The target is an integral membrane protein from Pseudomonas.

Target sequence: MPLSVVAPAGAQTLLCSVEIQADAPWCPTAVMLTAGQRYFFRASGHWRDWNELHDVNGAAVPKLAPFKRLIRCKAADAEWFTLIGAIDKDRQSYFAIGDGSRWPAGWVAPASGQLRCFANDVRLLYCNNHGAITLQVWS

Starting minibinder sequence: QDASGEPYPSDEQIIEFFRNFGASAERRGRAMSRAGMEDLQRRFLREALPSERVDAAFERLVEALQ

Predicted structure:
Amino acid sequence: MPLSVVAPAGAQTLLCSVEIQADAPWCPTAVMLTAGQRYFFRASGHWRDWNELHDVNGAAVPKLAPFKRLIRCKAADAEWFTLIGAIDKDRQSYFAIGDGSRWPAGWVAPASGQLRCFANDVRLLYCNNHGAITLQVWS
Amino acid sequence: QDASGEPYPSDEQIIEFFRNFGASAERRGRAMSRAGMEDLQRRFLREALPSERVDAAFERLVEALQ
């Protein structure tokens, strides 16, 4: 099912609706972020690693806990296969998006650049991922 | 233990991880060559383990998956 066409509270304009591929370490979007501007996200769907189907929020995987330090985004609110945003390819810019609900008042871009996304996985293991999820970005 | 105090993965956890990874790749028609898998395993272990464990863990992994 497609995501809602109703803007999140505080947003006015849909900037893009895009599929984010699970096997892409740096999936580009058409969104060029402006430092200091506020953005809102909605995302839905499921995607796969070598092991399981995940929704966009991802999940803790207890039996993979010894390997968790290898996933790319180490934010406290990021888990295996959480949808992650980045500005350009800056490793210091990672933030967890998930389904977007963790940013109910929007996310303020700390820098200008292209929004890119990826599934939170180990850098070396993307070739075995499958599927895509849908992301909307609003402003 | 790594810098956060978390234990490094054991040889058994590594073996189980790569058994599952390889089985999934085969189910999806994505199996890689033996040489390709061993290269991936070496690179993974260099990131996952302290450097002094890597060679021995790799040898145990390869032996267990034969």
């Amino acid at each position: 099912m497609p995501l809602s066409v109703v803007a999140p509270a505080g947003a006015q304009t849909l900037l893009c609706s895009v599929e984010i591929q699970a096997d892409a370490p740096w999936c580009p979007t058409a969104v060029m972020l402006t430092a200091g501007q506020r953005y809102f996200f909605r995302a839905s769907g499921h995607w796969r690693d070598w092991n399981e189907l995940h929704d966009v929020n991802g999940a803790a995987v207890p039996k993979l806990a010894p390997f968790k330090r290898l996933i790319r985004c180490k934010a406290a609110d990021a888990e295996w296969f959480t949808l992650i945003g980045a500005i350009d390819k800056d490793r210091q810019s990672y933030f967890a998006i998930g389904d977007g609900s963790r940013w109910p008042a929007g996310w303020v871009a700390p820098a200008s650049g292209q929004l890119r996304c990826f599934a939170n996985d180990v850098r070396l293991l993307y070739c075995n991922n499958h599927g895509a999820i849908t992301l909307q970005v609003w402003s | 233990q790594d810098a956060s105090g978390e234990p490094y993965p054991s040889d058994e956890q590594i073996i189980e991880f790569f058994r599952n990874f390889g089985a999934s790749a085969e189910r999806r028609g994505r199996a890689m060559s033996r040489a390709g898998m061993e290269d991936l395993q070496r690179r993974f272990l260099r990131e996952a383990l302290p450097s002094e464990r890597v060679d021995a863990a790799f040898e145990r992994l390869v032996e267990a998956l034969q």

All structures and binding effects described here are computed predictions, not measurements.

## Mutant 1

Gln13Tyr + Ala25Ile + Ala48Ser in the binder is predicted to reduce binding relative to the starting design, which remains the current lead. On the first helix, Tyr13 hydrogen-bonds to the backbone of target Lys63, and Ile25 meets target Cys127 and Asn128. Ser48 keeps a backbone hydrogen bond to target Arg69. However, binder Ile14, Phe17 and Phe21 lose hydrophobic contact with target Phe67, Leu64 and Trp50, respectively, which may outweigh the additions.

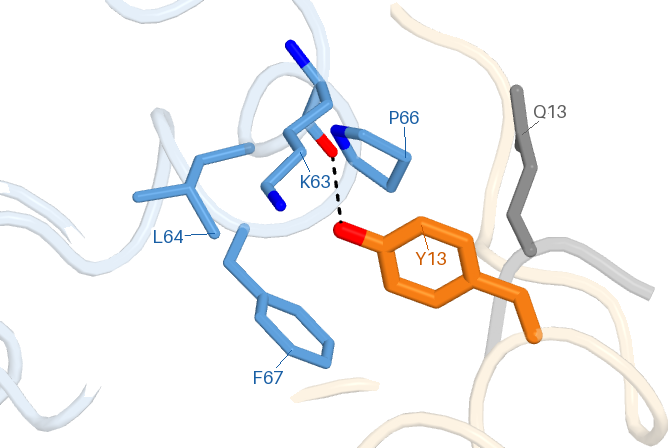
Gln13Tyr near target Lys63, Pro66 and Phe67, with the old side chain gray, the new one orange and target residues blue. The close-ups each come from a single predicted structure, whose polar contacts are dashed; the discussion ignores those that don't recur across predictions.

## Mutant 2

As a result of Glu16Ala + Phe44Tyr, much predicted affinity is lost. Ala16 gives up a salt bridge to target Lys63. On the second helix, Tyr44 keeps target Val122 but leaves Phe67 and Leu70, and the pose shifts. A hydroxyl may suit this nonpolar patch poorly.

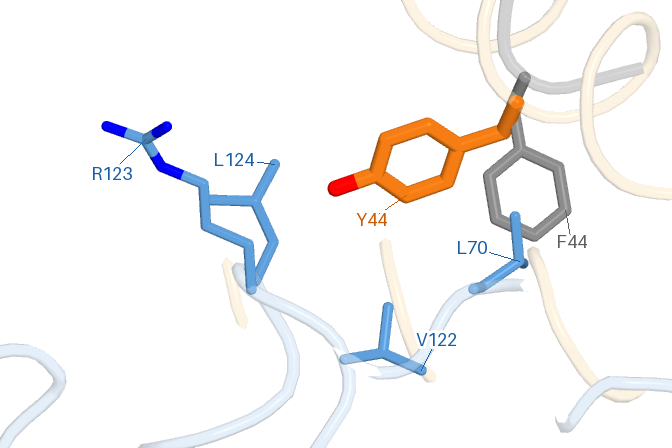
Phe44Tyr near target Leu70 and Val122, with the old binder laid onto the new pose.

## Mutant 3

Modelling places Gln13Asp + Arg28Asn about level with the current lead, so it is not adopted. Asp13 still rests against target Pro66 and Phe67. Asn28 exchanges hydrogen bonds with target Asp49 and Asn128 for a bond to Arg48 and contact with His130, apparently an even trade.

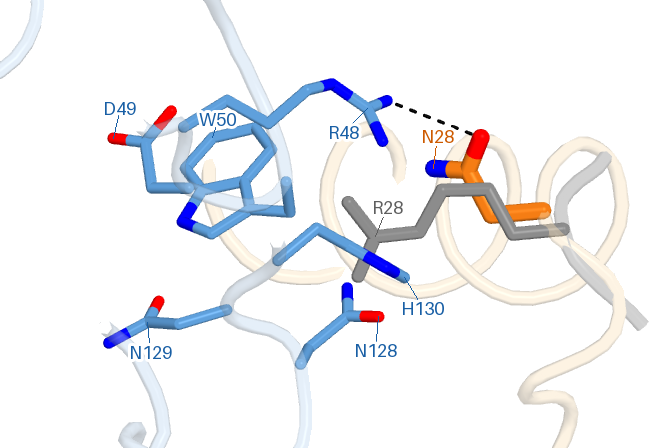
Arg28Asn among target Arg48, Asp49, Asn128 and His130.

## Mutant 4

According to the model, Glu6Met + Asn20Asp likely enhances binding, and it becomes the current lead. Asp20, on the first helix, stays against target Trp50 and adds a salt bridge to Lys63, which neutral asparagine cannot form. Met6, in the N-terminal loop, only grazes target Arg69. The charge pair is a plausible contributor, although neither substitution is tested alone.

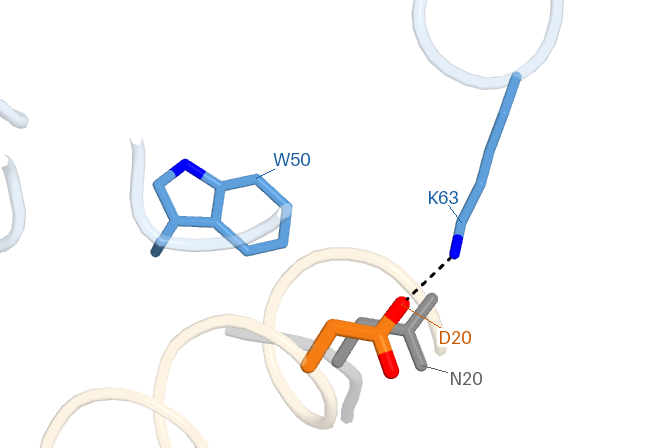
Asn20Asp beside target Trp50 and Lys63.

## Mutant 5

For Pro7Glu + Arg43Met + Ala48Tyr, the prediction is far worse binding. Tyr48 contacts target Leu70 and Val122 but forfeits the backbone hydrogen bond to Arg69. Met43 largely withdraws from target Leu124, and binder Ile14 loses target Phe67. Glu7 remains peripheral.

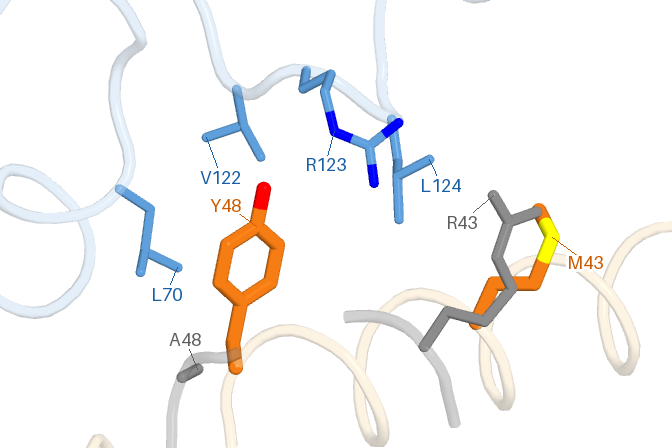
Ala48Tyr and Arg43Met near target Leu70, Val122 and Leu124.

## Mutant 6

Asp20Met + Ser24Val is predicted to reduce binding. Both new side chains lie against target Trp50, but Met20 loses the salt bridge to target Lys63, and Val24 lacks the hydroxyl that bonds to the Trp50 backbone. Nonpolar contact seems a poor replacement here.

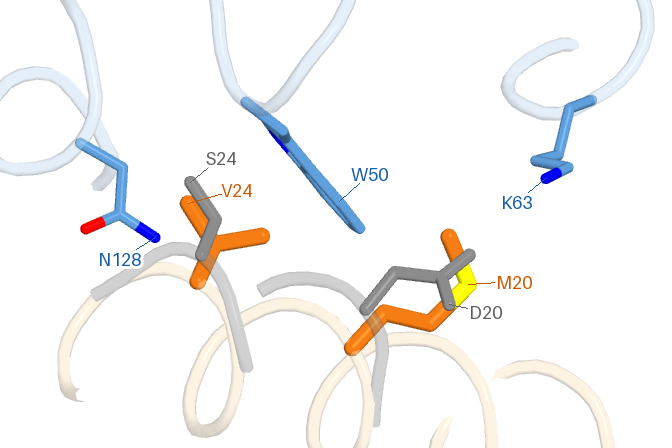
Ser24Val and Asp20Met with target Trp50, Lys63 and Asn128.

## Mutant 7

With Asp2Gln + Gln13Glu + Asp20Trp, computed affinity falls sharply. Gln2 and Trp20 lose salt bridges to target Arg69 and Lys63, respectively, and the bulky indole only skims the surface. Glu13 keeps target Pro66, while binder Phe17 loses its packing against target Trp50 and binder Ser24 its hydrogen bond there.

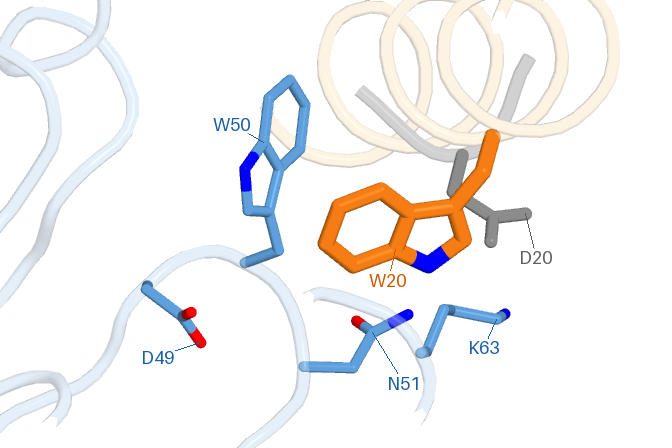
Asp20Trp near target Asp49, Trp50, Asn51 and Lys63.

## Mutant 8

The calculation puts Ile14Val + Arg30Ser roughly level with the current lead, which is retained. The smaller Val14 still reaches target Phe67. Loop residue 30 trades a hydrogen bond to the backbone of target Cys127 for one to Asn128, suggesting that a shorter polar group can serve.

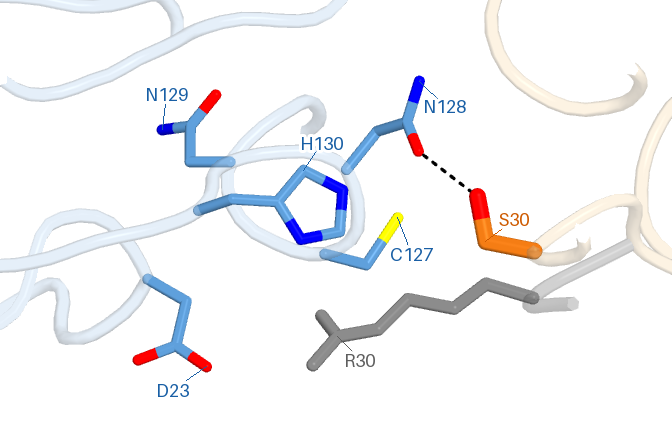
Arg30Ser beside target Cys127 and Asn128.

## Mutant 9

The model indicates that Tyr8Ile + Phe21Val + Arg28Leu likely diminishes binding greatly. Val21 retains target Trp50 but no longer spans to Leu125 and Asn128. Ile8 scarcely reaches target Arg69, and Leu28 loses the hydrogen bond and packing with target His130. Reduced aromatic surface and lost polarity may both matter.

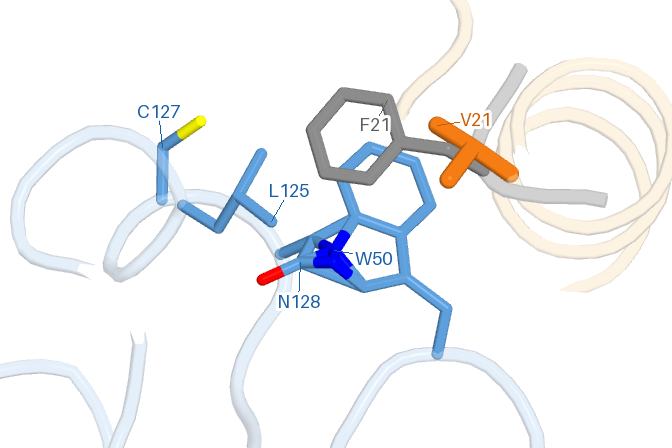
Phe21Val among target Trp50, Leu125 and Asn128.

## Mutant 10

The computed verdict on Ile14Trp + Ser24Pro + Ala48Ser is far worse. The binder cannot be placed reliably, so its new contacts are unknown. Proline removes the hydroxyl that bonds to target Trp50 and may distort the first helix.

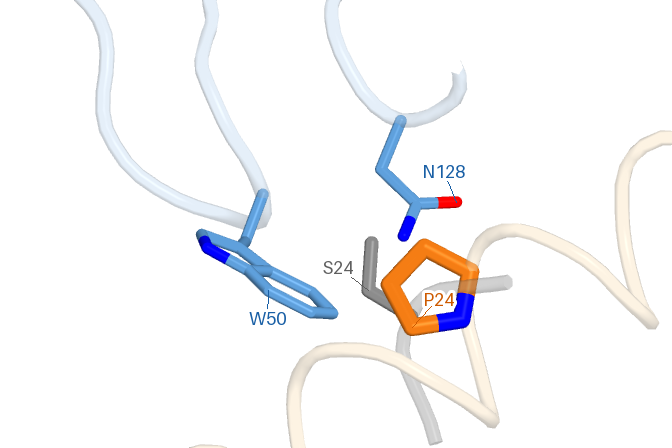
Ser24Pro with target Trp50 and Asn128.

## Mutant 11

Ala25Gly + Glu47Pro is predicted to reduce binding severely. No dependable arrangement of the complex emerges. Both original residues make only marginal contact, so lost contacts explain little; glycine and proline may instead destabilize the binder's helices.

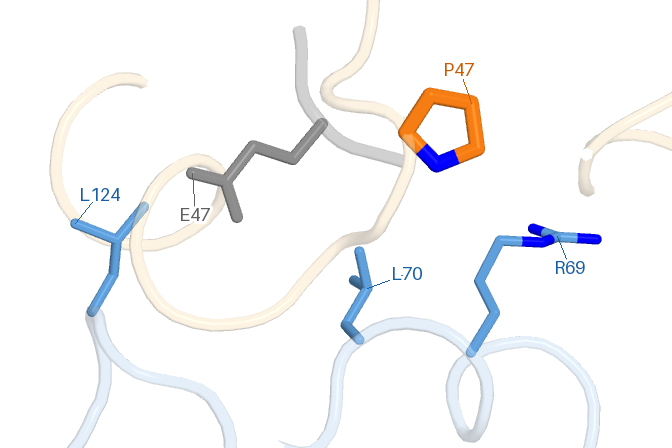
Glu47Pro laid onto the earlier design's pose, near target Arg69, Leu70 and Leu124.

## Mutant 12

Ile14Trp + Asp20Val results in a large loss of expected affinity. Trp14 maintains contact with target Phe67 and Val20 with target Trp50, but the salt bridge to target Lys63 disappears. Binder Leu40 also leaves target Leu125, perhaps because the larger Trp14 disturbs the packing.

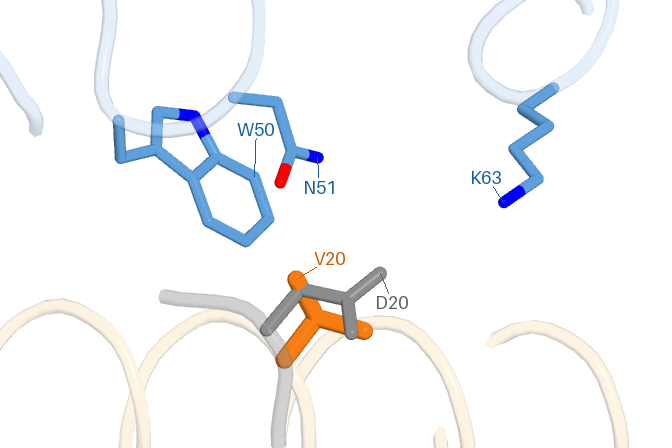
Asp20Val near target Trp50, Asn51 and Lys63.

## Mutant 13

Modelling ranks Ile14Met + Asp20Ser + Arg30Trp below the current lead. Met14 keeps target Phe67, whereas Ser20 loses the bridge to target Lys63 and most contact with Trp50. Trp30 lies against target Cys127 and Asn128 without arginine's hydrogen bond. Binder Leu40 and Phe44 both lose target Leu125.

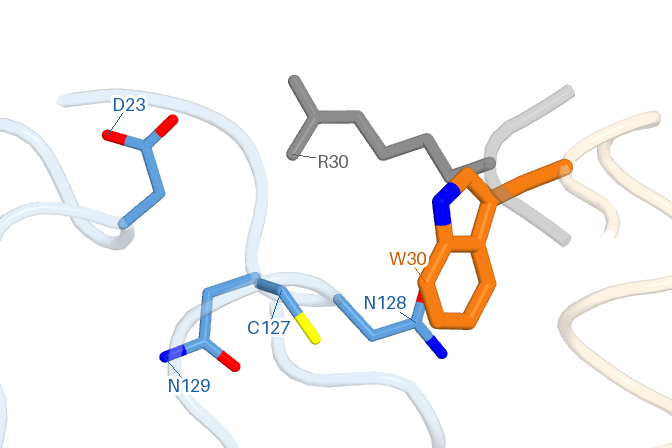
Arg30Trp beside target Cys127 and Asn128.

## Mutant 14

By the model's estimate, Ala3Leu + Glu47Leu likely enhances binding, and both substitutions are carried forward. Where alanine makes no steady contact, Leu3 lies along target Lys68, Arg69 and Lys74, presumably against their aliphatic stems. Binder Gln1 gains hydrogen bonds to the backbone of target Lys74 and Ala75, and Leu47 settles against target Leu70 and Leu124. These gains apparently outweigh losses that include the salt bridge from binder Asp2 to target Arg69.

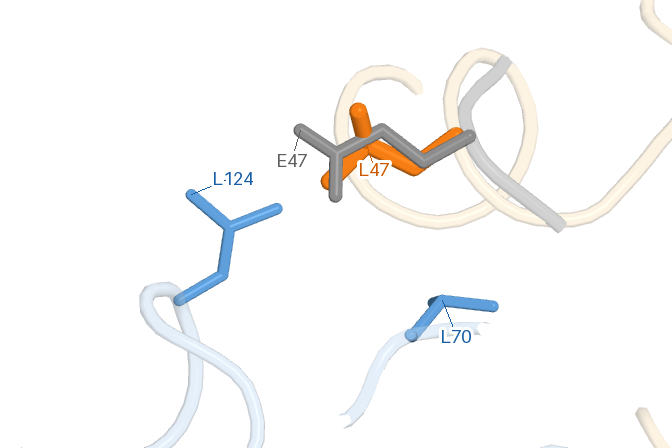
Glu47Leu beside target Leu70 and Leu124.

## Mutant 15

For Met6Tyr + Phe21Thr, the predicted outcome is much worse. In the current lead, Met6 now nestles against target Pro66, Lys68 and Arg69; Tyr6 keeps only the Lys68 packing and a backbone hydrogen bond to Arg69. Thr21, like valine earlier, appears too short to reach target Leu125 and Asn128.

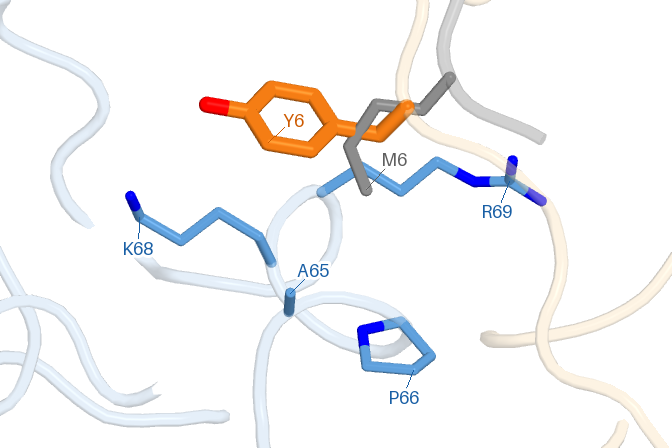
Met6Tyr near target Pro66, Lys68 and Arg69.

## Mutant 16

Phe21Tyr + Arg28Asn + Leu47Glu is predicted to enhance binding and becomes the current lead. Tyr21 preserves the ring's contacts and adds a hydrogen bond to the backbone of target Leu125. Asn28 gives up target Asp49 and Trp50 but bonds to Asn128 and His130, and removes a positive charge near target Arg48. The restored Glu47 keeps target Leu70, suggesting that leucine is dispensable there. Since Arg28Asn also appears in the neutral mutant 3, its own contribution is uncertain.

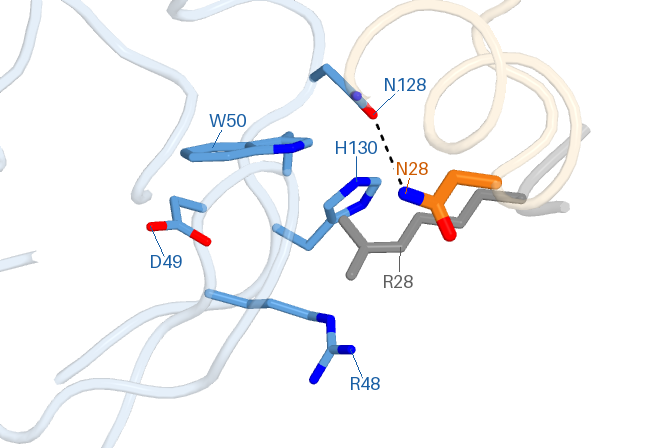
Arg28Asn with target Arg48, Asn128 and His130.

## Mutant 17

Following Met6Tyr + Asp20Tyr, modelled affinity drops steeply. Tyr6 again loses packing against target Pro66 and Arg69. Tyr20 touches target Trp50 and Lys63 but cannot form a salt bridge. Binder Tyr21, Ser24 and Asn28 also lose hydrogen bonds, suggesting a disturbance along the first helix.

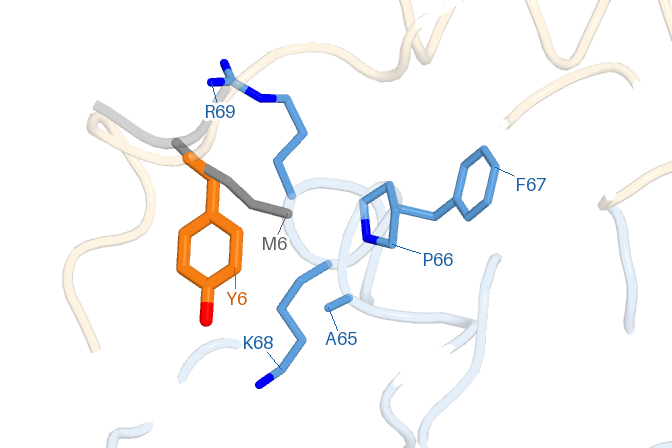
Met6Tyr beside target Pro66, Phe67, Lys68 and Arg69.

## Mutant 18

The prediction places Met6Glu + Tyr21Phe far below the current lead. Both substitutions restore starting residues. Glu6 makes no stable contact, and binder Gln1 and Leu3 lose interactions with target Lys74, as though the loop loosens. Phe21 retains its packing but lacks the hydrogen bond to target Leu125.

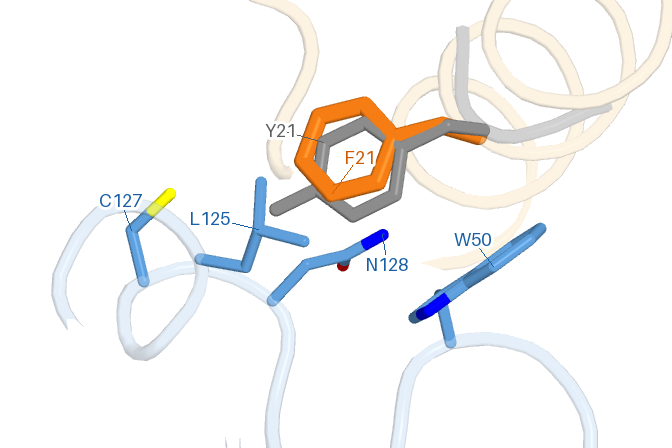
Tyr21Phe among target Trp50, Leu125 and Asn128.

## Final design and target preferences

Mutant 16 is the best design overall and is predicted to bind far better than the start. Its net substitutions are Ala3Leu + Glu6Met + Asn20Asp + Phe21Tyr + Arg28Asn.

Final sequence: QDLSGMPYPSDEQIIEFFRDYGASAERNGRAMSRAGMEDLQRRFLREALPSERVDAAFERLVEALQ

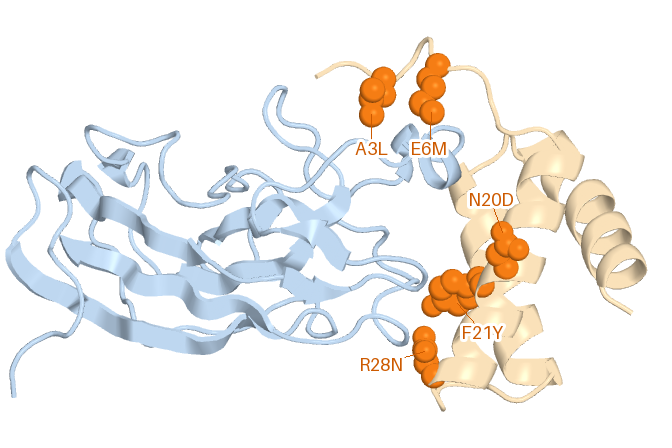
The final complex, with the target pale blue, the binder pale orange and side chains that differ from the start as orange spheres.

The predictions favor a hydrophobic center, with binder Ile14, Phe17, Tyr21 and Phe44 together covering target Trp50, Phe67, Leu70 and Leu125. Position 21 appears to need an aromatic ring, preferably with a hydroxyl. Around this center they favor aspartate at 20 for target Lys63, serine at 24 for the backbone of target Trp50, and hydrogen-bonding side chains at 28 and 30 for the target loop from Cys127 to His130. Flexible nonpolar residues at binder positions 3 and 6 suit the surface around target Lys68 and Arg69.

The predictions disfavor removing the charge at 20, shrinking 21, placing tyrosine at 6, 44 or 48, and introducing proline or glycine into the helices. Because every mutant combines substitutions, these preferences for individual positions remain inferences.